Scientist: The target is a DUF2147 domain-containing protein from Alphaproteobacteria.

Target sequence: MKRITALALSLAFAPLSAIAQDATGLWQSAPSEETGAYITVQIGACQGAPEERCGVIRGVFNADGTPGAQDIVGEPIIWGMEPDGAGAWSGGTIWAPDQDKTYNSKMELSGADLEVSGCVLFICRAQTWTRVN

Starting minibinder sequence: GLYEELFDLFEKYGNVNPETLDEIQEELEKIVMKHREEIKNFSTEYEKKLRERLYDMLDFFDDMKEKGEKNIDKKKYKKLRSKIIKVLEKLLSQ

In silico complex, binder last:
């Protein structure tokens, strides 16, 4: 008599997303209120600190989606983002290219969006970034 | 409370100069930190305007210290101060 061996215990749970649960990916900034211009930012693990998140400017665009000035493409824009609970990072820094100024920063996932803040003390100004495929 | 403390600060310092820059910033930070829970819980239109104005003034002081005290933008200070006082007057009159 053969064993009924059952086999099917392998409903493969693919928790696909140890990487996809976090801010890793390509993001589009909120458009400028004055011009509608925006950037795209590639977020991933920081070199030498795999739990931290860093971001590099990948593209600069006019409001109509045509390429803007490329002089800041490749520059770091966020760094030092330390995990701060599920889907949240804090203690980081963001560079504001228009002002050439850095701010303390935090960010938090909210569905398909990333809320990115620049802060002075505990008072923050947030922008919503959207994930680009 | 918060509004009277801020109003008194900005009445005391109608201008900024190299000798007072650090003092104004320090006093402002003390007031803001003392009342941080109230500020975090701002929900009305004028409360939110005050929070935005406080951000702008705090940012101004950081910028002045980074760029060197000899280049203090006194005109910008007066503009920001005036916006804060205007919002405070609305809040105090309610």
């Amino acid at each position: 008599m053969k064993r009924i061996t059952a086999l099917a215990l392998s409903l493969a749970f693919a928790p696909l997303s140890a990487i996809a649960q976090d801010a890793t990916g390509l993001w589009q900034s909120a458009p400028s209120e004055e011009t509608g211009a925006y950037i795209t930012v590639q977020i991933g693990a920081c070199q030498g600190a795999p739990e931290e998140r860093c971001g590099v400017i990948r593209g600069v665009f006019n409001a109509d989606g045509t390429p803007g000035a490329q002089d800041i493409v490749g520059e770091p824009i966020i760094w030092g983002m330390e995990p701060d609970g599920a889907g949240a990072w804090s203690g980081g820094t963001i560079w504001a290219p228009d002002q050439d100024k850095t701010y303390n920063s935090k960010m938090e996932l909210s569905g398909a969006d990333l809320e990115v803040s620049g802060c002075v003390l505990f008072i923050c100004r947030a922008q919503t970034w959207t994930r680009v495929n | 409370g918060l509004y009277e403390e801020l109003f008194d600060l900005f009445e005391k310092y109608g201008n900024v100069n190299p000798e007072t820059l650090d003092e104004i910033q320090e006093e402002l930070e003390k007031i803001v930190m003392k009342h941080r829970e109230e500020i975090k819980n701002f929900s009305t239109e004028y409360e939110k305007k005050l929070r935005e104005r406080l951000y702008d003034m705090l940012d101004f002081f950081d910028d002045m210290k980074e760029k060197g005290e000899k280049n203090i933008d006194k005109k910008k200070y007066k503009k920001l101060r005036s916006k804060i006082i205007k919002v405070l007057e609305k809040l105090l009159s309610q």

Colleague: All structures and binding effects here are computational predictions, with no experimental measurement behind them.

Scientist: The first variant changes the binder's E to A at position 29, I to M at 39, K to Q at 40 and D to A at 63. E29 rests against target L121, I39 and K40 against target F122, and D63 grazes target K101. What happens?

Colleague: It is expected to reduce affinity. M39 adds target I123 and Q40 keeps F122, but A29 hardly reaches L121. Losing that cover over a hydrophobic side chain may outweigh the gain.

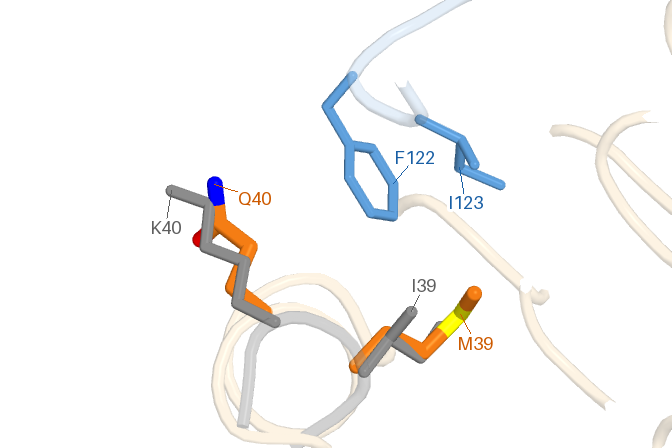
I to M at 39 and K to Q at 40 near target F122 and I123, with old side chains gray, new ones orange and target residues blue. Here and below, any dashes link polar atoms that lie close in one sampled model; the description keeps to bonds found in a majority of the models.

Scientist: What about E to K at 29 and R to K at 36, where helix 2 meets target L121 and F122?

Colleague: That is predicted to be neutral, so the baseline stays. Both lysines keep those contacts, suggesting that the carbon stems of these side chains do the packing.

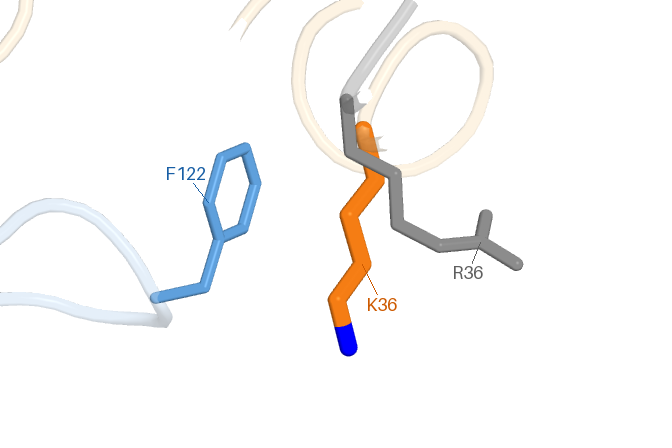
R to K at 36 beside target F122.

Scientist: In helix 3, take E to R at 52 and L to R at 58. E52 forms a salt bridge with target R125, and L58 lies against target V120 and L121.

Colleague: Computed binding goes down sharply, with no reliable placement of the binder. R52 would face a like charge and R58 would bring charge onto a hydrophobic patch, so either could be responsible.

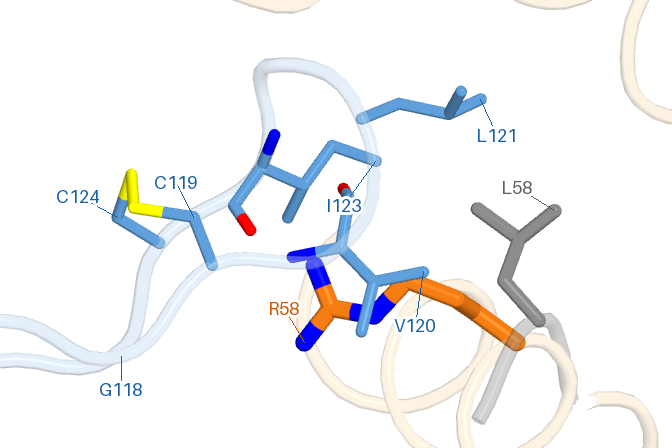
L to R at 58, overlaid on the baseline pose, near target V120, L121 and I123.

Scientist: And Y to E at 55 with D to W at 59? Y55 hydrogen-bonds to the backbone of target G118 and covers target C119, V120, I123, C124 and R125. D59 makes a salt bridge with target K101 and hydrogen-bonds to both K101 and Y103.

Colleague: The modelled interface deteriorates severely, and the pose becomes uncertain. Glutamate is probably a poor substitute for a ring on that largely nonpolar surface, while tryptophan cannot supply the salt bridge.

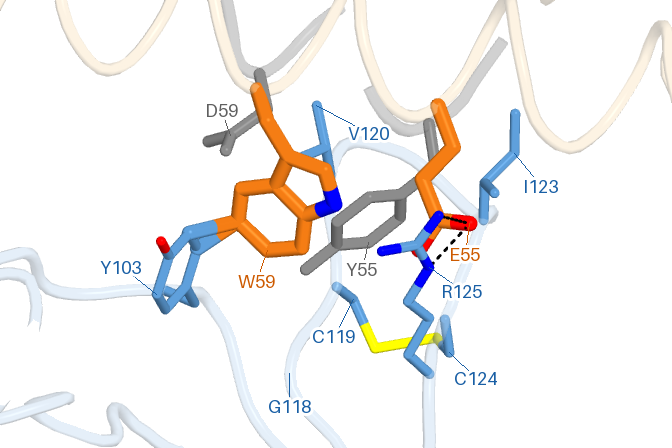
Y to E at 55 and D to W at 59, with target Y103, V120, I123 and R125.

Scientist: Suppose we combine V to R at 32, L to G at 58, D to A at 59 and D to E at 62. V32 touches target F122, L58 and D59 have the contacts just described, and D62 brushes target K101 and V120.

Colleague: That is predicted to be strongly deleterious, leaving no dependable pose. Removing both the leucine's packing and the aspartate's polar bonds is a plausible cause, though the bulky R32 could contribute.

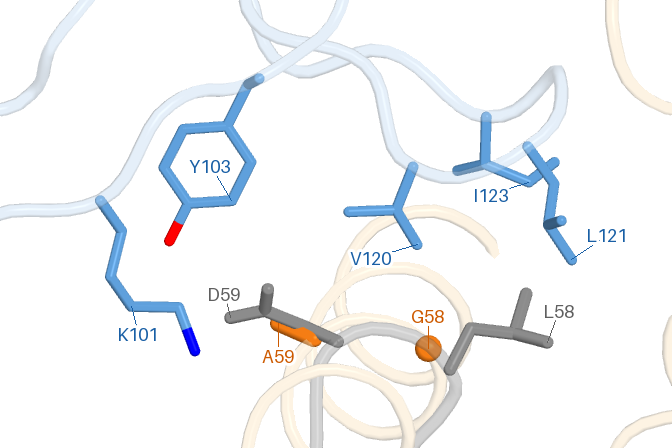
D to A at 59 and L to G at 58, with target K101, Y103, V120 and L121.

Scientist: How about V to A at 32 and K to L at 40? Both old residues touch target F122.

Colleague: The modelled interface improves, and this becomes the baseline. A32 and L40 both contact F122, and binder D59 now touches target V120. Alanine may leave the ring more room and leucine may give it a more hydrophobic neighbor, but their effects aren't separated.

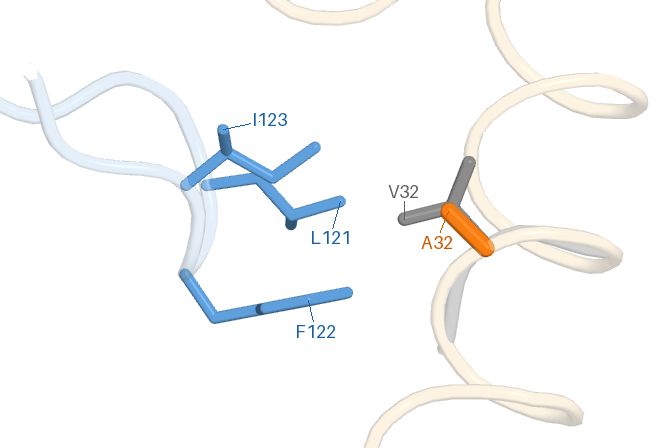
V to A at 32 near target L121, F122 and I123.

Scientist: From there, try R to Y at 36, L to K at 40, R to E at 51 and L to F at 58. The first two sit on target F122, R51 on target I123, and L58 on target V120 and L121.

Colleague: Computed binding drops steeply. Y36 and K40 retain F122 and F58 adds I123, but E51 scarcely reaches I123 and K40 approaches the like charge of target K106. Binder E52 loses its salt bridge, E29 leaves L121 and D59 leaves V120. The larger rings may be disturbing the fit.

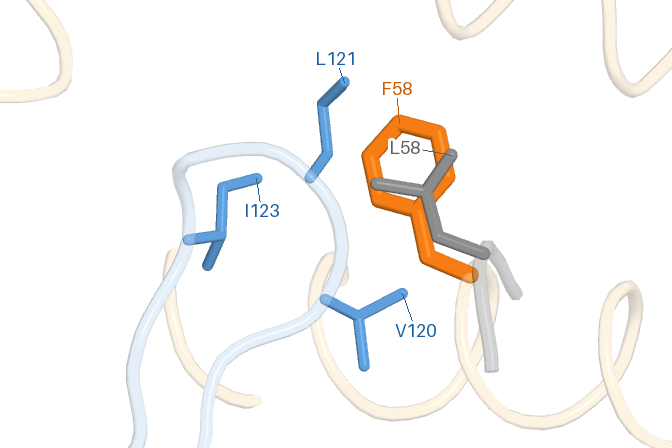
L to F at 58 with target V120, L121 and I123.

Scientist: What of L to D at 40, on target F122, with D to Q at 59, which bonds to target K101 and Y103?

Colleague: Affinity is expected to fall. D40 still touches F122, but Q59 retains only a hydrogen bond to Y103. Neutral glutamine gives up the salt bridge to K101, and aspartate is probably a poorer partner for the ring.

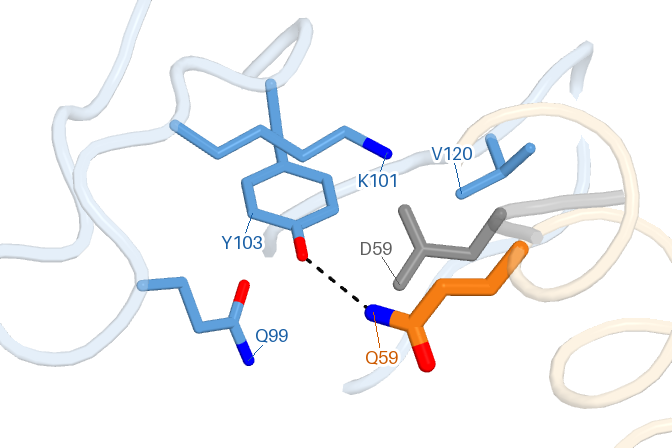
D to Q at 59 with target Q99, K101, Y103 and V120.

Scientist: Consider E to D at 29, R to E at 36, L to K at 54 and Y to F at 55. E29 meets target L121, R36 meets F122, L54 skims I123, and Y55 spans the target from G118 to R125.

Colleague: This is predicted to be highly deleterious, without a trustworthy pose. F55 lacks the hydroxyl for hydrogen bonding, while the others shorten side chains or add charge near hydrophobic residues. No single mutation can be blamed.

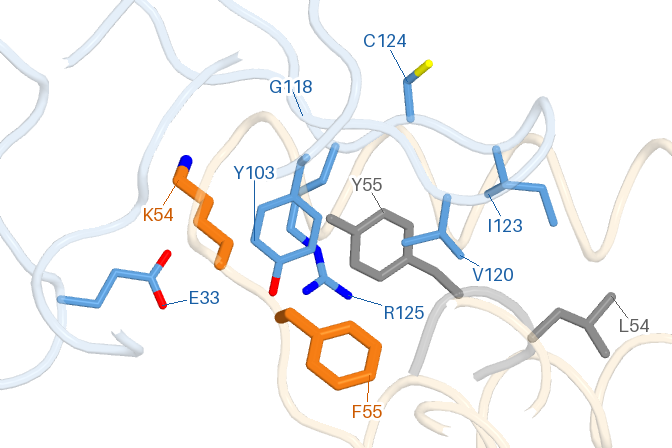
Y to F at 55 and L to K at 54, overlaid on the baseline pose, near target G118, V120, I123 and R125.

Scientist: Now A to K at 32, M to L at 33, E to Q at 52 and L to F at 58. A32 touches target F122, M33 touches L121 and F122, E52 pairs with R125, and L58 covers V120 and L121.

Colleague: Computed binding goes far down, and the binder has no convincing position. K32 might crowd F122, and F58 might be too bulky, though Q52 also gives up a charge pair.

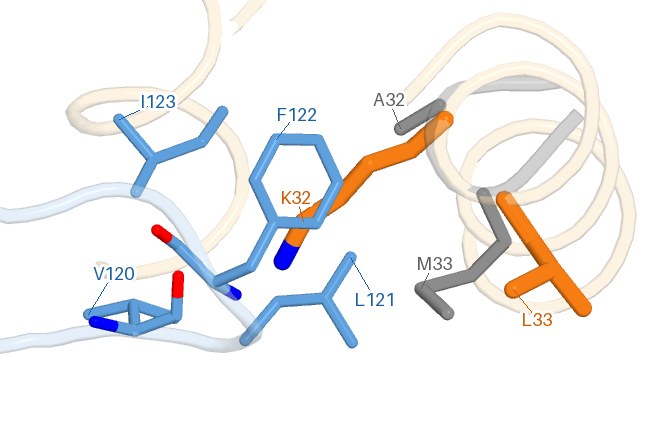
A to K at 32 and M to L at 33, overlaid on the baseline pose, near target L121 and F122.

Scientist: What follows from E to L at 29, R to M at 36, D to P at 62 and D to Q at 63? E29 and R36 contact target L121 and F122. D62 grazes target K101 and V120, and in this baseline D63 forms a salt bridge with K101.

Colleague: A large loss of affinity is expected, with the pose unresolved. Proline may distort helix 3, and Q63 removes a charge facing K101. Those changes obscure the effects of L29 and M36.

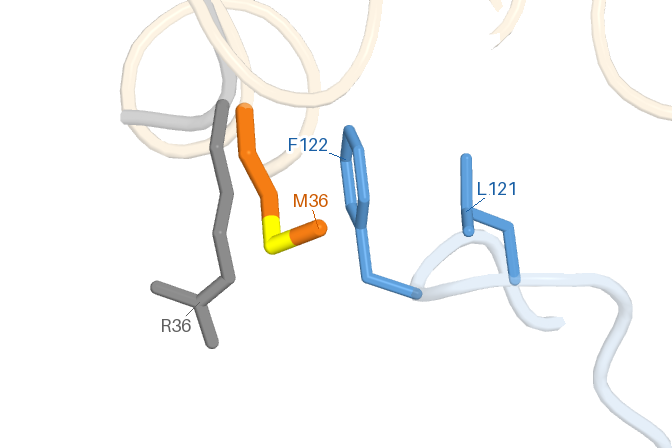
R to M at 36, overlaid on the baseline pose, near target L121 and F122.

Scientist: Take E to L at 29 again, with E to Y at 52, L to I at 58 and D to W at 63. E29 touches target L121, L58 touches V120 and L121, and E52 and D63 pair with target R125 and K101.

Colleague: The modelled interface deteriorates. L29 keeps L121, but I58 holds only V120, Y52 simply leans on R125, and W63 finds no lasting contact. The lost salt bridges and thinner packing probably add up.

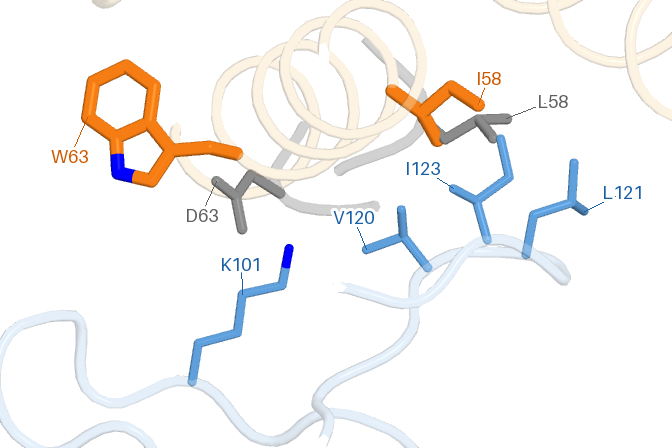
L to I at 58 and D to W at 63, with target K101, V120, L121 and I123.

Scientist: And R to Q at 36, beside target F122, with L to G at 58, beside target V120 and L121?

Colleague: Computed binding falls heavily, and the binder sits differently. Q36 moves to L121, while G58 only brushes F122. Glycine offers no side chain and tends to weaken helices, so a likely anchor is gone.

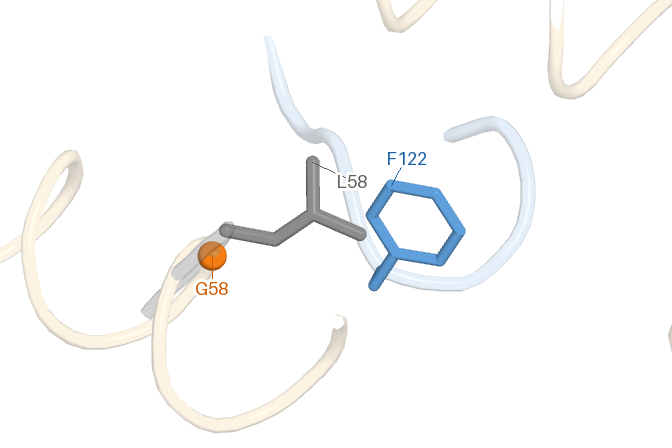
L to G at 58 near target F122, with the old binder overlaid on the new pose.

Scientist: How about A to L at 32, R to P at 36, R to A at 51 and Y to N at 55? The first two touch target F122, R51 touches target I123, and Y55 lies across the target's strands.

Colleague: Those are predicted to be very deleterious, and the pose shifts. L32 meets L121 and F122, N55 meets only L121, and P36 and A51 make just glancing contact. Losing the ring and putting proline in helix 2 could each undo the fit.

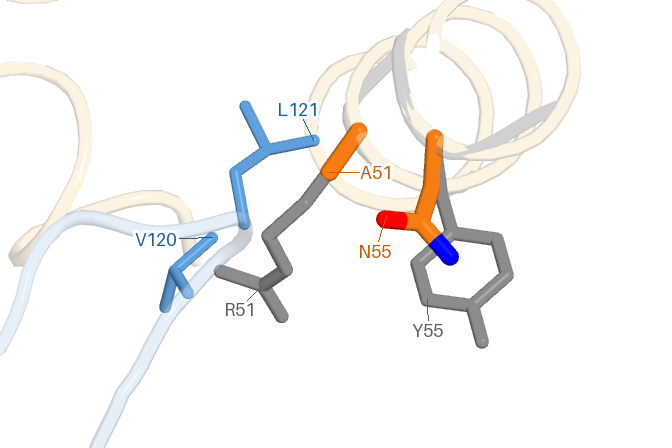
Y to N at 55 and R to A at 51 near target V120 and L121, with the old binder overlaid on the new pose.

Scientist: Try F to Y at 7, R to K at 36, E to S at 52 and Y to F at 55. F7 has no lasting target contact, R36 touches target F122, E52 pairs with R125, and Y55 bonds to G118 while covering the strands.

Colleague: This is expected to enhance affinity, and all four carry into the baseline. Y7 stays off the interface, K36 keeps F122, and S52 hydrogen-bonds to R125, including a backbone bond. F55 loses the G118 bond but keeps its packing and adds target Y103. Binder L54 settles against I123, although D59 leaves V120. The ring apparently matters more than its hydroxyl, but no mutation earns the credit alone.

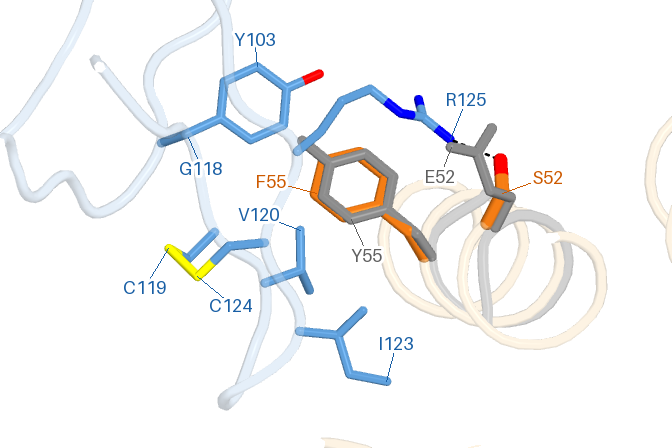
Y to F at 55 and E to S at 52, with target Y103, G118, V120, I123 and R125.

Scientist: Then S to D at 52, F to Y at 55, L to M at 58 and D to W at 63? S52 bonds to target R125, F55 covers Y103 and the neighboring strands, L58 meets V120 and L121, and D63 pairs with K101.

Colleague: The modelled interface deteriorates badly, and no pose is credible. Tyrosine served at 55 in earlier baselines, so suspicion falls more on the lost salt bridge at 63 or altered fit at 52 and 58.

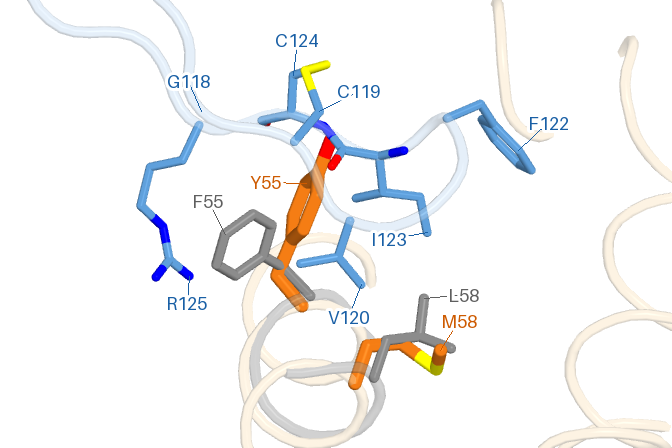
F to Y at 55 and L to M at 58, overlaid on the baseline pose, near target G118, V120 and I123.

Scientist: What about K to M at 36, on target F122, and S to E at 52, which bonds to target R125?

Colleague: Computed binding plunges, with no reliable pose. The contacts don't explain it, since earlier baselines had E52 and methionine should suit a ring. Position 36 may prefer a positive charge, or E52 may fit poorly alongside F55.

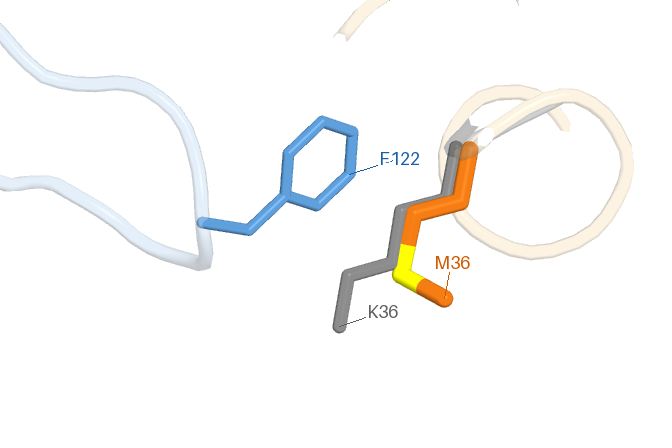
K to M at 36, overlaid on the baseline pose, near target F122.

Scientist: And V to A at 16, in a loop, with R to Y at 53, in helix 3? Neither old residue steadily touches the target.

Colleague: Affinity is expected to stay about the same, and neither is kept. The new side chains also stay clear of the target, which probably explains it.

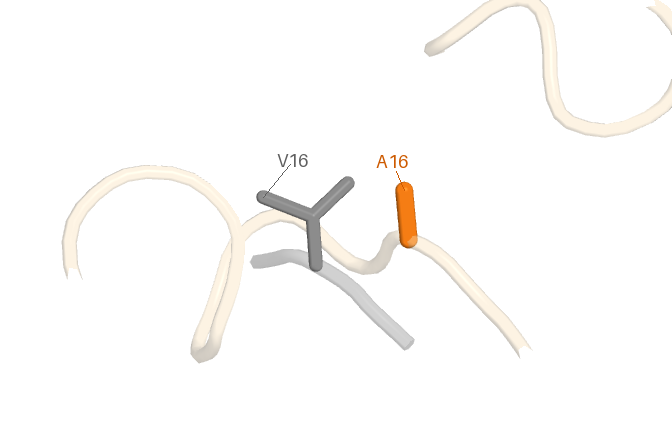
V to A at 16, with no target residue close enough to show.

Scientist: Which design comes out best overall?

Colleague: The one with F to Y at 7, V to A at 32, R to K at 36, K to L at 40, E to S at 52 and Y to F at 55. Its interface is confidently modelled, and it is predicted to bind better than the start.

Final sequence: GLYEELYDLFEKYGNVNPETLDEIQEELEKIAMKHKEEILNFSTEYEKKLRSRLFDMLDFFDDMKEKGEKNIDKKKYKKLRSKIIKVLEKLLSQ

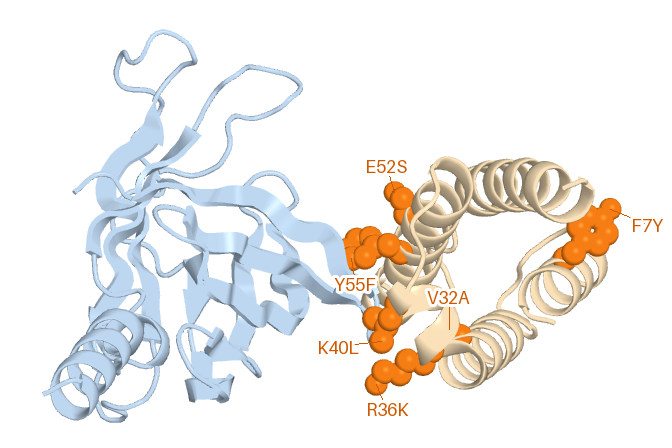
The final complex, with target pale blue, binder pale orange and side chains that differ from the start as orange spheres.

Scientist: So what does this target want from a binder?

Colleague: The predictions favor nonpolar packing around target V120, L121, F122 and I123. On the binder, that means a small A32, hydrophobic M33, I39 and L40, long side chains at 29 and 51, and lysine or arginine at 36. Helix 3 supplies an aromatic ring at 55 and leucines at 54 and 58. Around these, the predictions favor D59 and D63 facing target K101, and D56 and a hydrogen-bonding S52 facing target R125.

They disfavor prolines in the contacting helices, charged or small polar residues at 55, replacing L58, and removing the acids near K101. Since these mutations all came in groups, each individual preference remains an inference.